# Mutating an antibody Fv against a helix-turn-helix domain

A helical leucine is the landmark of this site on the target, a helix-turn-helix type 11 domain-containing protein. Both chains of the starting antibody Fv bring hydrophobic side chains against it. Every structure and binding change described here is a computed prediction, not a measurement.

Target sequence: MNIVDYIPVGYQNAVTRKQLCILTGLSDRKVRDLIADARRETPIINQQDSKGYYIPDTGSIIDMCALRRYVKQEEHRLKSIGWSLKAARRAAGDE

Starting Fv: VH: EVKLVESGGDLVKPGGSLKLSCAASGFTFSDYDMSWVRQTPDKRLEWVATIDNSGGSTYYPDSVKGRFTISRDNAKNTLYLQMSSLKSEDTAMYYCARNQFVGMQPMRYWGQGTTVTVSS VL: DIELTQSPSSLTVTAGEKVTMSCKSSQSLYNSEFDKNFLTWYQQKPGQPPKLLIYWASARHSGVPDRFTGSGSGRDFTLTISSVQAEDLAVYYCQNTLNKRPTFGAGTKLELK

Predicted structure:
């Protein structure tokens, strides 16, 4: 199953994870896992405003701004993981 | 890619029977509800039957209920429509369609259709 | 069953014009669980099967140009093409997708002058 087929384009059409469970007939855990996998290939945004998941509409200035904000947030998380990993690698003797 | 290929359309006499098939590929067939939709010569679209992903539930409009039976073989990735007691009003192009959502369905993918003509 | 009335039955327009067509439902198509209207639009070009255009009244299907806009709520729905192209010549059908007994409108035929 490709979860991307169930995730709408455009913020105005966003669906919650509960709604995705209904649409797919899958468990909450499986929907979460499929979204995580799909994010490796497709931007799937959740603005954490209870509206849920959507794929940004490239023809929408508002959606593209949300996409750019999402990219910055993910870059920050990557940097934070890198700092933690650096310390752990040093403690393990990998440096 | 999703692909749906209908077959089995034919010319039949009123009162006759015919079985249509739809071969599905490019997706996990057993995950999706499936439908038959027909287009009559006047270009009107009419939903004919829906079967859920497991084959456990079937739905029909009154116009075909009792005469048509939708079925599926998930091992063969094939959808069927058994038609009996055919009438001239059943003359149409019959499309196989994959429903997009479990239980709530726009028909996202359609085949090319197979023609059924019911004529004396 | 839910009845859908499409108007007009046909339109003849010049390329580049804005086109609006209507679909009216005998019952509300609003689904409170999803907070969406379950009205679907299809495009059918000559000699081809119908293609999904818009679902949930306003969600464009993948690959559909942004000149196509679906709008409306409850019982009254509109499909708008902001600047008609030659390849948009088709019959447009609305469909109730609220329940397990989907019904179609009679279609609106779009032609160029």
């Amino acid at each position: 199953m490709n979860i991307v087929d169930y995730i709408p384009v455009g913020y105005q059409n966003a669906v919650t994870r509960k709604q995705l469970c209904i649409l797919t007939g899958l468990s909450d855990r499986k929907v979460r896992d499929l979204i995580a996998d799909a994010r490796r290939e497709t931007p799937i945004i959740n603005q954490q405003d209870s509206k849920g998941y959507y794929i940004p509409d490239t023809g929408s200035i508002i959606d593209m701004c949300a996409l750019r904000r999402y990219v910055k947030q993910e870059e920050h998380r990557l940097k934070s993981i890198g700092w933690s990993l650096k310390a752990a690698r040093r403690a393990a003797g990998d440096e | 890619e999703v692909k749906l290929v209908e077959s089995g359309g034919d010319l039949v006499k009123p009162g006759g029977s015919l079985k249509l098939s739809c071969a599905a590929s490019g997706f996990t067939f057993s995950d999706y509800d499936m439908s038959w939709v027909r287009q009559t010569p006047d270009k009107r679209l009419e939903w004919v039957a829906t079967i859920d992903n497991s084959g456990g539930s079937t739905y029909y409009p009154d116009s075909v209920k009792g005469r048509f039976t939708i079925s599926r073989d998930n091992a063969k990735n094939t959808l069927y429509l058994q038609m009996s007691s055919l009438k001239s009003e059943d003359t149409a192009m019959y499309y196989c369609a994959r429903n997009q959502f479990v239980g709530m369905q726009p028909m996202r993918y359609w085949g090319q259709g197979t023609t059924v003509t019911v004529s004396s | 069953d839910i009845e859908l009335t499409q108007s007009p039955s046909s339109l003849t327009v010049t390329a580049g014009e804005k086109v609006t067509m209507s679909c009216k439902s005998s019952q509300s198509l609003y689904n409170s669980e999803f907070d969406k209207n379950f009205l679907t639009w299809y495009q059918q070009k000559p000699g081809q099967p119908p293609k999904l255009l818009i679902y949930w009244a306003s969600a464009r299907h993948s690959g559909v140009p942004d000149r196509f806009t679906g709008s409306g709520s409850g019982r009254d729905f509109t499909l708008t093409i902001s600047s008609v192209q030659a390849e948009d010549l088709a019959v447009y059908y609305c469909q109730n997708t609220l329940n397990k007994r989907p019904t179609f409108g009679a279609g609106t035929k779009l032609e160029l002058k």

Numbering is sequential along each chain. Binder residues are marked VH or VL, and unmarked residues belong to the target.

The leucine, L23, is surrounded by VH F101, VH V102, VL F34 and VL W56. Polar contacts complete the site: VH R108 forms a salt bridge with D5, VL R60 forms one with D57, and VL K36 hydrogen-bonds to the backbone of N13 and A14. Each variant is built on and compared with the best design so far, called the template.

## Variant 1: VH Q100->F

VH Q100, in CDR-H3, hydrogen-bonds to the backbone of D5. With phenylalanine in its place, predicted affinity decreases, and the mutation is dropped.

The ring lies against L23, T24 and G25, and VH Q105 also reaches L23. However, VH F101 leaves Y6, and VH V102 loses both its backbone hydrogen bond to L23 and its contact with T24. The bulky ring probably competes for a surface its neighbors already use.

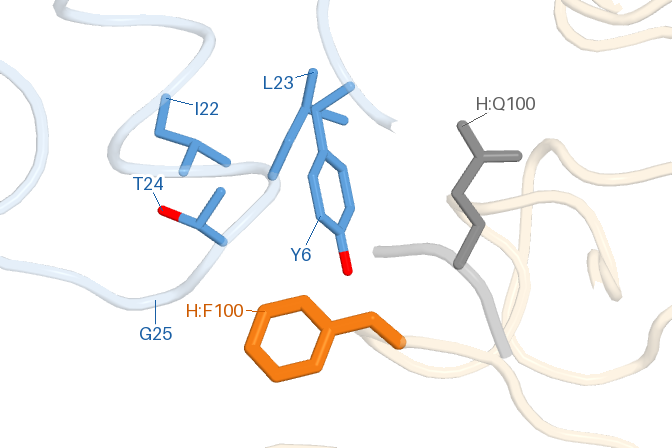
VH Q100->F near Y6, L23, T24 and G25, with the old binder laid onto the new pose, the old side chain gray, the new one orange and target residues blue. Each close-up shows one of several predicted models, with close polar atoms joined by dashes; only those that persist from model to model count as bonds in the text.

## Variant 2: VH D31->N, VL S58->R and VL A59->G

VH D31 in CDR-H1 rests against M1. In CDR-L2, VL S58 hydrogen-bonds to N13 and VL A59 leans on the same residue. The combination is predicted to impair binding, so the starting Fv remains the template.

VH N31 lets go of M1, VL G59 only grazes N13, and VL R58 bonds to N13 through its own backbone. VH Q100 gains packing and a hydrogen bond with Y6, but VH F101 trades Y6 and L23 for T24, and VH V102 again loses its backbone bond. The disturbed CDR-H3 may explain the decline, though no single mutation can be blamed.

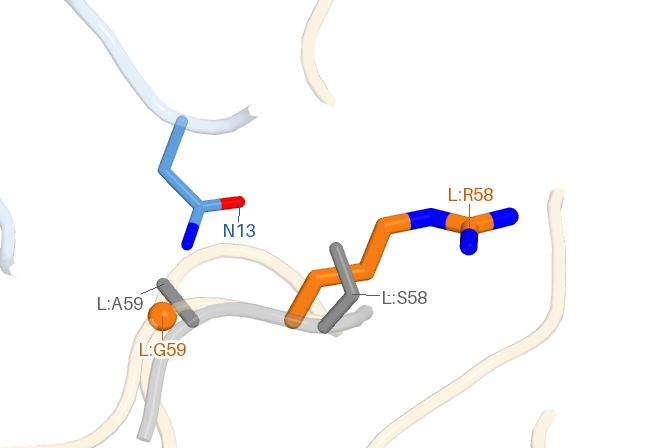
VL S58->R and VL A59->G beside N13.

## Variant 3: VH M104->F

VH M104 in CDR-H3 just brushes I22. Phenylalanine leaves predicted affinity essentially unchanged and is not adopted. The ring finds no stable contact with the target, so its added hydrophobic surface seems to go unused.

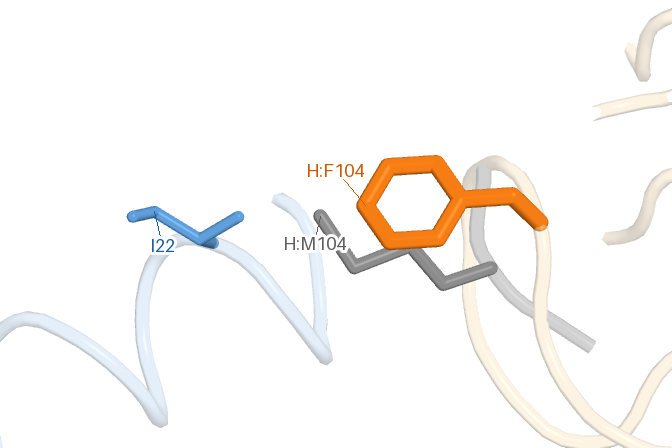
VH M104->F, shown with I22.

## Variant 4: VH Q100->M

This mutation replaces the glutamine that hydrogen-bonds to the backbone of D5 with a nonpolar side chain of similar length. Predicted affinity increases, and the variant becomes the template.

VH M100 makes only glancing contact with D5 and Y6, and the hydrogen bond is gone, so direct contacts do not explain the gain. A flexible, unbranched side chain may fit here without displacing its neighbors as phenylalanine does.

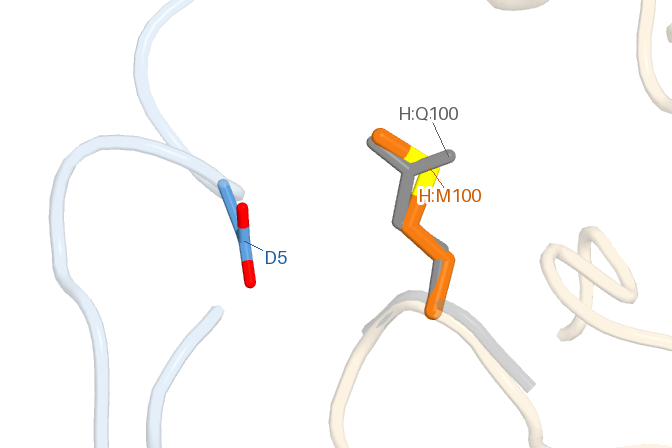
VH Q100->M next to D5.

## Variant 5: VH M104->F

In the new template, VH M104 sits against L23. The phenylalanine variant ranks about level, and methionine stays. The ring gives up L23 and only skims I22, which suggests that this position's contact with L23 contributes little.

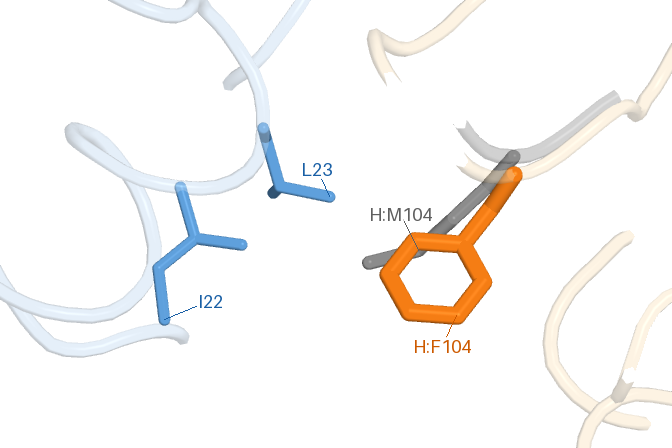
VH M104->F, shown with I22 and L23.

## Variant 6: VL S58->R

VL S58, which hydrogen-bonds to N13, now changes to arginine on its own. The mutation is predicted to improve binding and joins VH M100 in the template.

VL R58 lies along Q12 and hydrogen-bonds to its backbone. Arginine's length and hydrogen-bond donors plausibly suit the exposed carbonyls of this target loop. The decline in variant 2 may therefore stem from the accompanying mutations or from the different template.

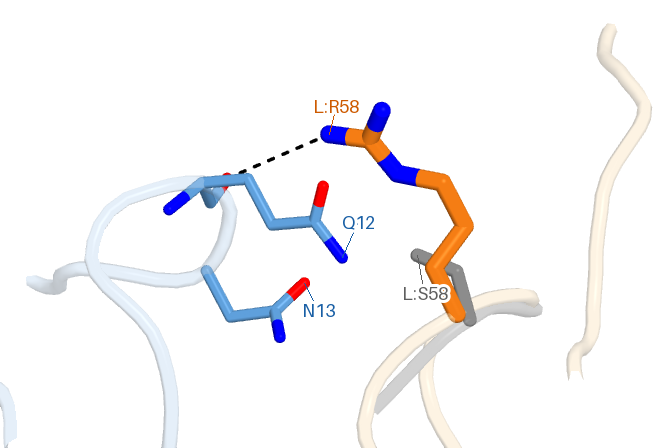
VL S58->R beside Q12 and N13.

## Variant 7: VH D52->N

VH D52 in CDR-H2 has no lasting contact with the target, and asparagine removes its charge while keeping its shape. The swap is predicted to be harmless, but brings no gain and is left out.

VH N52 also stays clear of the target, so charge here probably matters little. VH V102 stops packing against L23, at no evident cost.

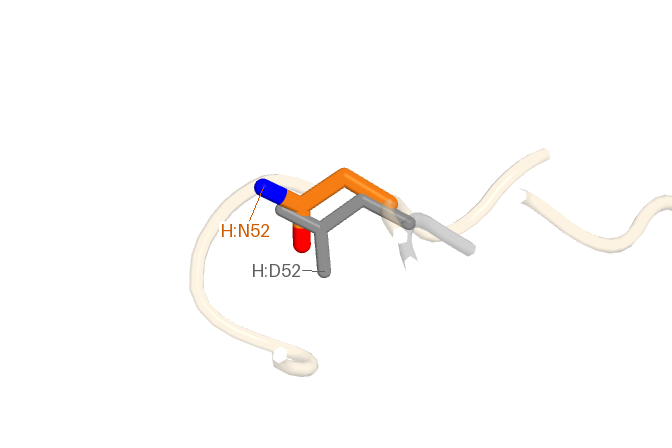
VH D52->N, with no target residue close enough to draw.

## Variant 8: VH M104->F

With VL R58 in place, VH M104 still rests on L23. Phenylalanine makes no appreciable difference to predicted binding, and the template stands. This time the ring keeps the L23 contact, apparently serving no better than methionine against the leucine.

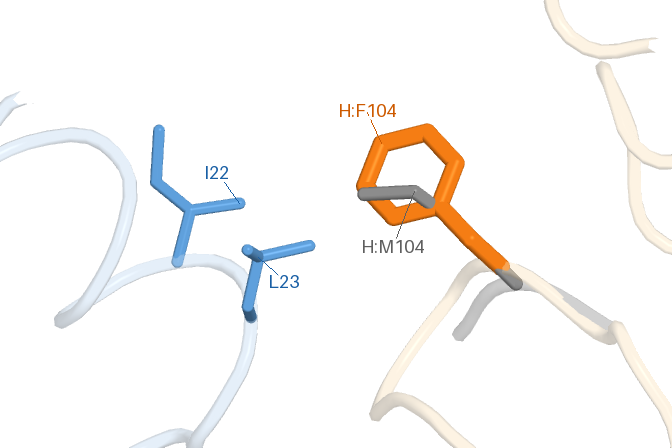
VH M104->F near I22 and L23.

## Variant 9: VL D35->S

VL D35 lies between the interface residues VL F34 and VL K36 in CDR-L1, but has no consistent target contact itself. Predicted affinity holds steady with serine, and aspartate is retained. The smaller, neutral side chain does not engage the target either, which likely explains the indifference.

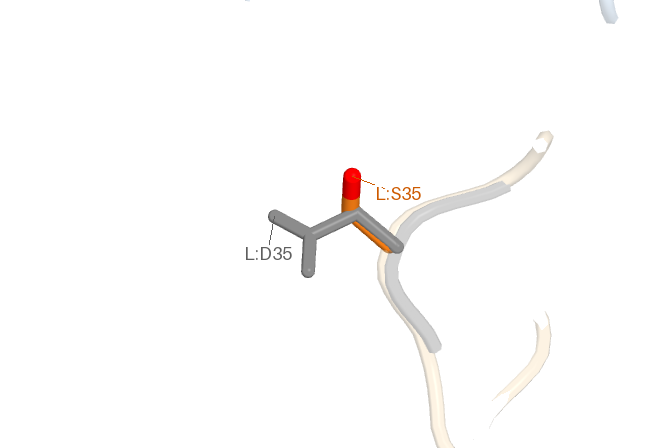
VL D35->S, with no target residue within drawing range.

## Variant 10: VH Y32->H, VL N37->H and VL H61->L

VH Y32 in CDR-H1 lightly touches D5 and Y6. Neither VL N37 in CDR-L1 nor VL H61 in CDR-L2 keeps a contact with the target. This variant ranks higher, and all three mutations enter the template.

VH H32 only grazes Y6, while VL H37 and VL L61 remain off the target. VH R108 even loses its packing and salt bridge with D5. These contacts do not account for the improvement. An indirect effect on loop shape is possible, but the credit belongs to the set.

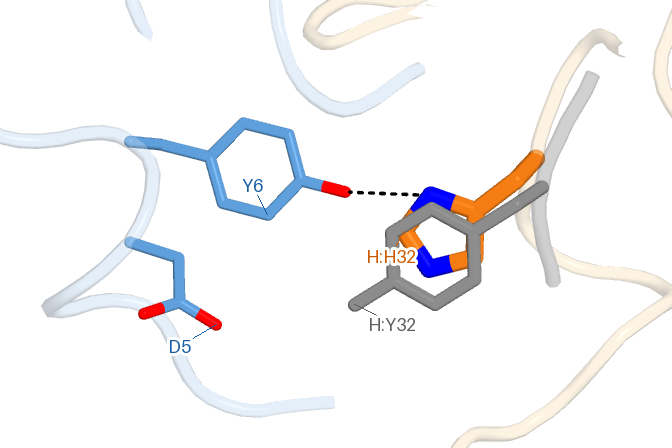
VH Y32->H near D5 and Y6.

## Variant 11: VH M104->F

VH M104 continues to contact L23 in the updated template. Changing it to phenylalanine is predicted to be neutral, so methionine is kept. The ring has no steady partner on the target, further suggesting that packing from this position is dispensable.

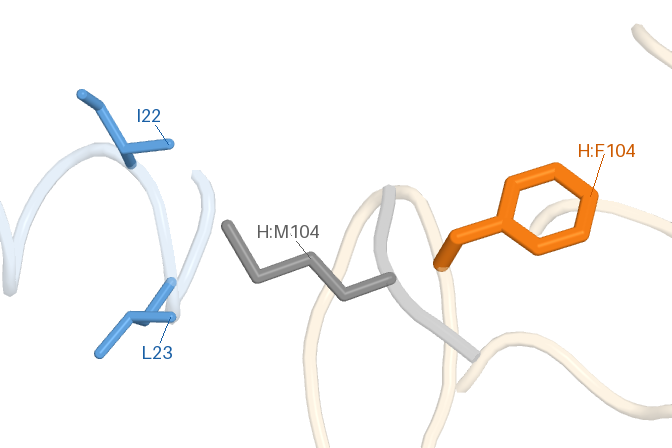
VH M104->F, with I22 and L23 in view.

## Variant 12: VH M100->Q

VH M100, in faint contact with D5 and Y6, reverts to the original glutamine. The reversion ranks about the same, and the template keeps methionine.

VH Q100 brushes Y6 without recovering its hydrogen bond to D5. Methionine's predicted advantage in variant 4 thus appears to depend on the surrounding sequence, which has since changed.

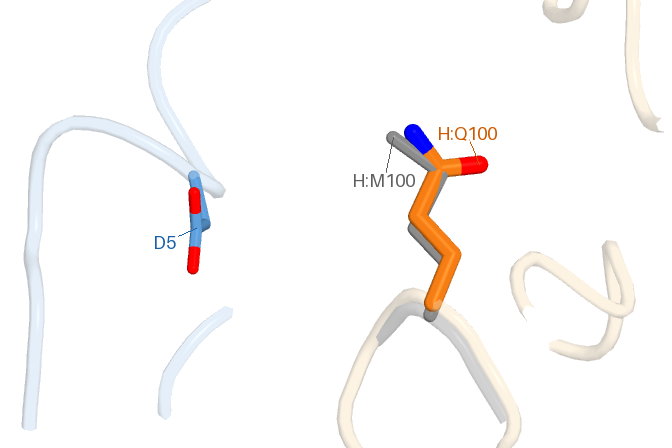
VH M100->Q, shown with D5.

## Variant 13: VH D31->M

VH D31 lies against M1, the first residue of the target chain. Methionine neither raises nor lowers predicted affinity appreciably, and is not carried forward. VH M31 makes the same contact, so a hydrophobic partner seems to offer nothing extra, perhaps because a chain end is mobile and hard to bury.

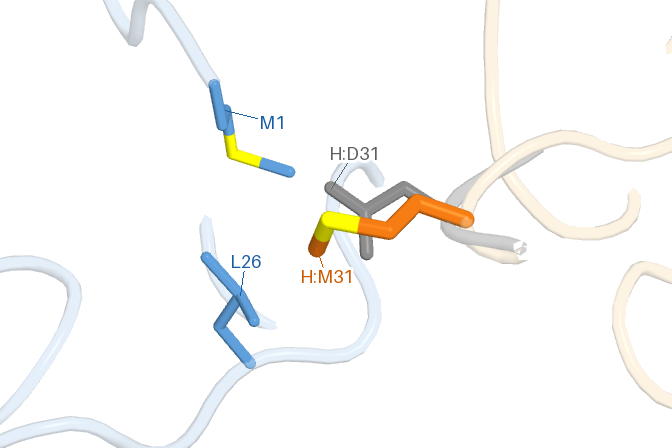
VH D31->M, shown with M1 and L26.

## Variant 14: VH V102->L

VH V102 in CDR-H3 shares a backbone-to-backbone hydrogen bond with L23 and packs against T24. Leucine is predicted to be harmless without being helpful, and valine remains.

VH L102 preserves both interactions, and VL R58 regains packing against Q12 that has lapsed in the template. A main-chain bond needs no particular side chain, which probably lets either aliphatic residue serve.

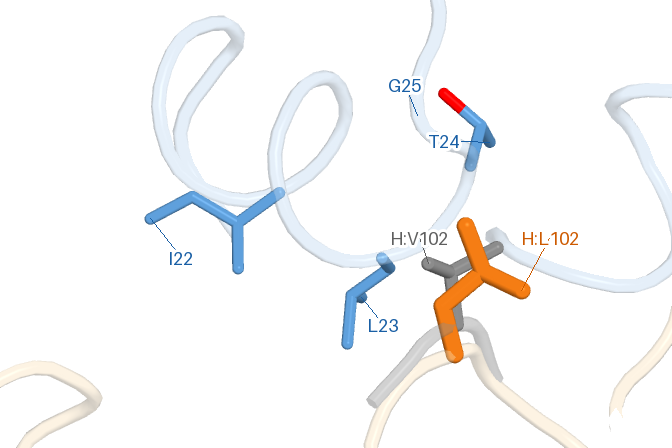
VH V102->L beside I22, L23, T24 and G25.

## Variant 15: VH F101->W, VH M104->L and VL K36->Y

VH F101 contacts Y6 and L23, and VH M104 also rests on L23. VL K36 lies against N13 and hydrogen-bonds to the backbone of A14. Predicted affinity decreases sharply, and the set is discarded.

VH W101 keeps Y6 and L23, while VH L104 loses touch with the target. VL Y36 packs against N13 and bonds to the backbone of Q12, N13 and A14, and VH R98 gains a salt bridge with D5. The contacts do not explain so large a fall, especially as VH position 104 loses L23 harmlessly in other variants. Strain from the larger rings or loss of the lysine's charge could contribute, but neither is tested alone.

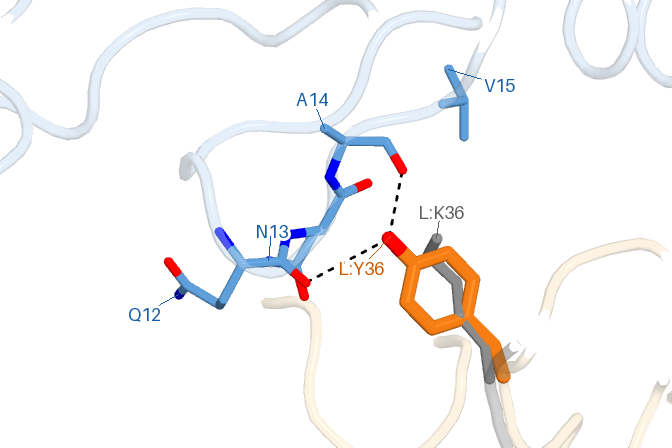
VL K36->Y beside Q12, N13, A14 and V15.

## Variant 16: VH T28->S

VH T28 in CDR-H1 makes no sustained contact with the target. The serine variant ranks alongside the template, which is left as it is. VH S28 is equally detached, so the missing methyl group probably has no role at the interface.

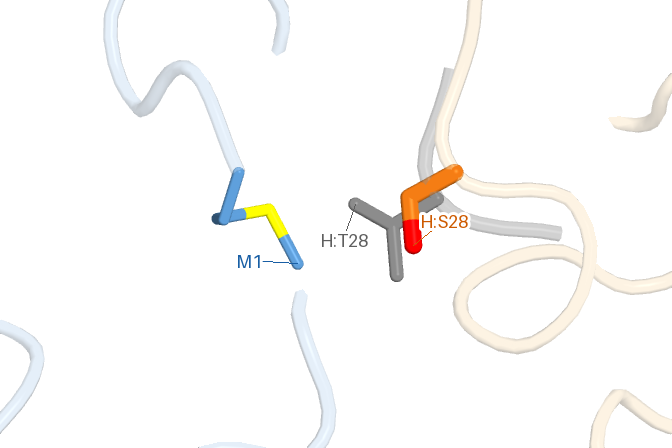
VH T28->S, shown with M1.

## The final design

The best design is variant 10, carrying VH Y32->H, VH Q100->M, VL N37->H, VL S58->R and VL H61->L. It ranks far higher than the starting Fv, and its interface is predicted with confidence.

Final Fv: VH: EVKLVESGGDLVKPGGSLKLSCAASGFTFSDHDMSWVRQTPDKRLEWVATIDNSGGSTYYPDSVKGRFTISRDNAKNTLYLQMSSLKSEDTAMYYCARNMFVGMQPMRYWGQGTTVTVSS VL: DIELTQSPSSLTVTAGEKVTMSCKSSQSLYNSEFDKHFLTWYQQKPGQPPKLLIYWARARLSGVPDRFTGSGSGRDFTLTISSVQAEDLAVYYCQNTLNKRPTFGAGTKLELK

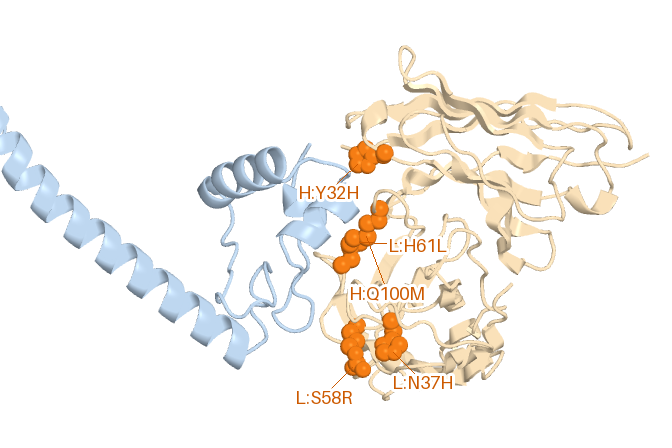
The whole final complex, with the target pale blue, the binder pale orange and side chains that differ from the start as orange spheres.

## What this target wants from a binder

The predictions favor a hydrophobic, largely aromatic cover for L23. VH F101 spans Y6 and L23, VL F34 covers Q19, I22 and L23, and VL W56 meets P8, V15 and L23. At VH position 102, either valine or leucine supports the backbone bond to L23 and the packing against T24.

Around this core, the favored design uses backbone hydrogen bonds and light packing. VL K36 reaches the backbone of A14 and, with the small VL A59, rests on N13. VL E33 bonds to Q19 through its own backbone and touches I22. The starting salt bridges to D5 and D57 are absent from the final interface.

The mutations predicted to help lie at the margins, and none holds a firm target contact in the final model. Arginine is favored over serine at VL position 58 when changed alone. VH position 100 suits a flexible methionine or, in the final background, glutamine. VH position 31 accepts aspartate or methionine, and VH position 104 accepts methionine or phenylalanine.

The predictions argue against phenylalanine at VH position 100, and against changes that pull VH F101 off Y6 and break the backbone bond of VH V102. They most strongly disfavor combining VH W101, VH L104 and VL Y36, despite the polar contacts that this set adds.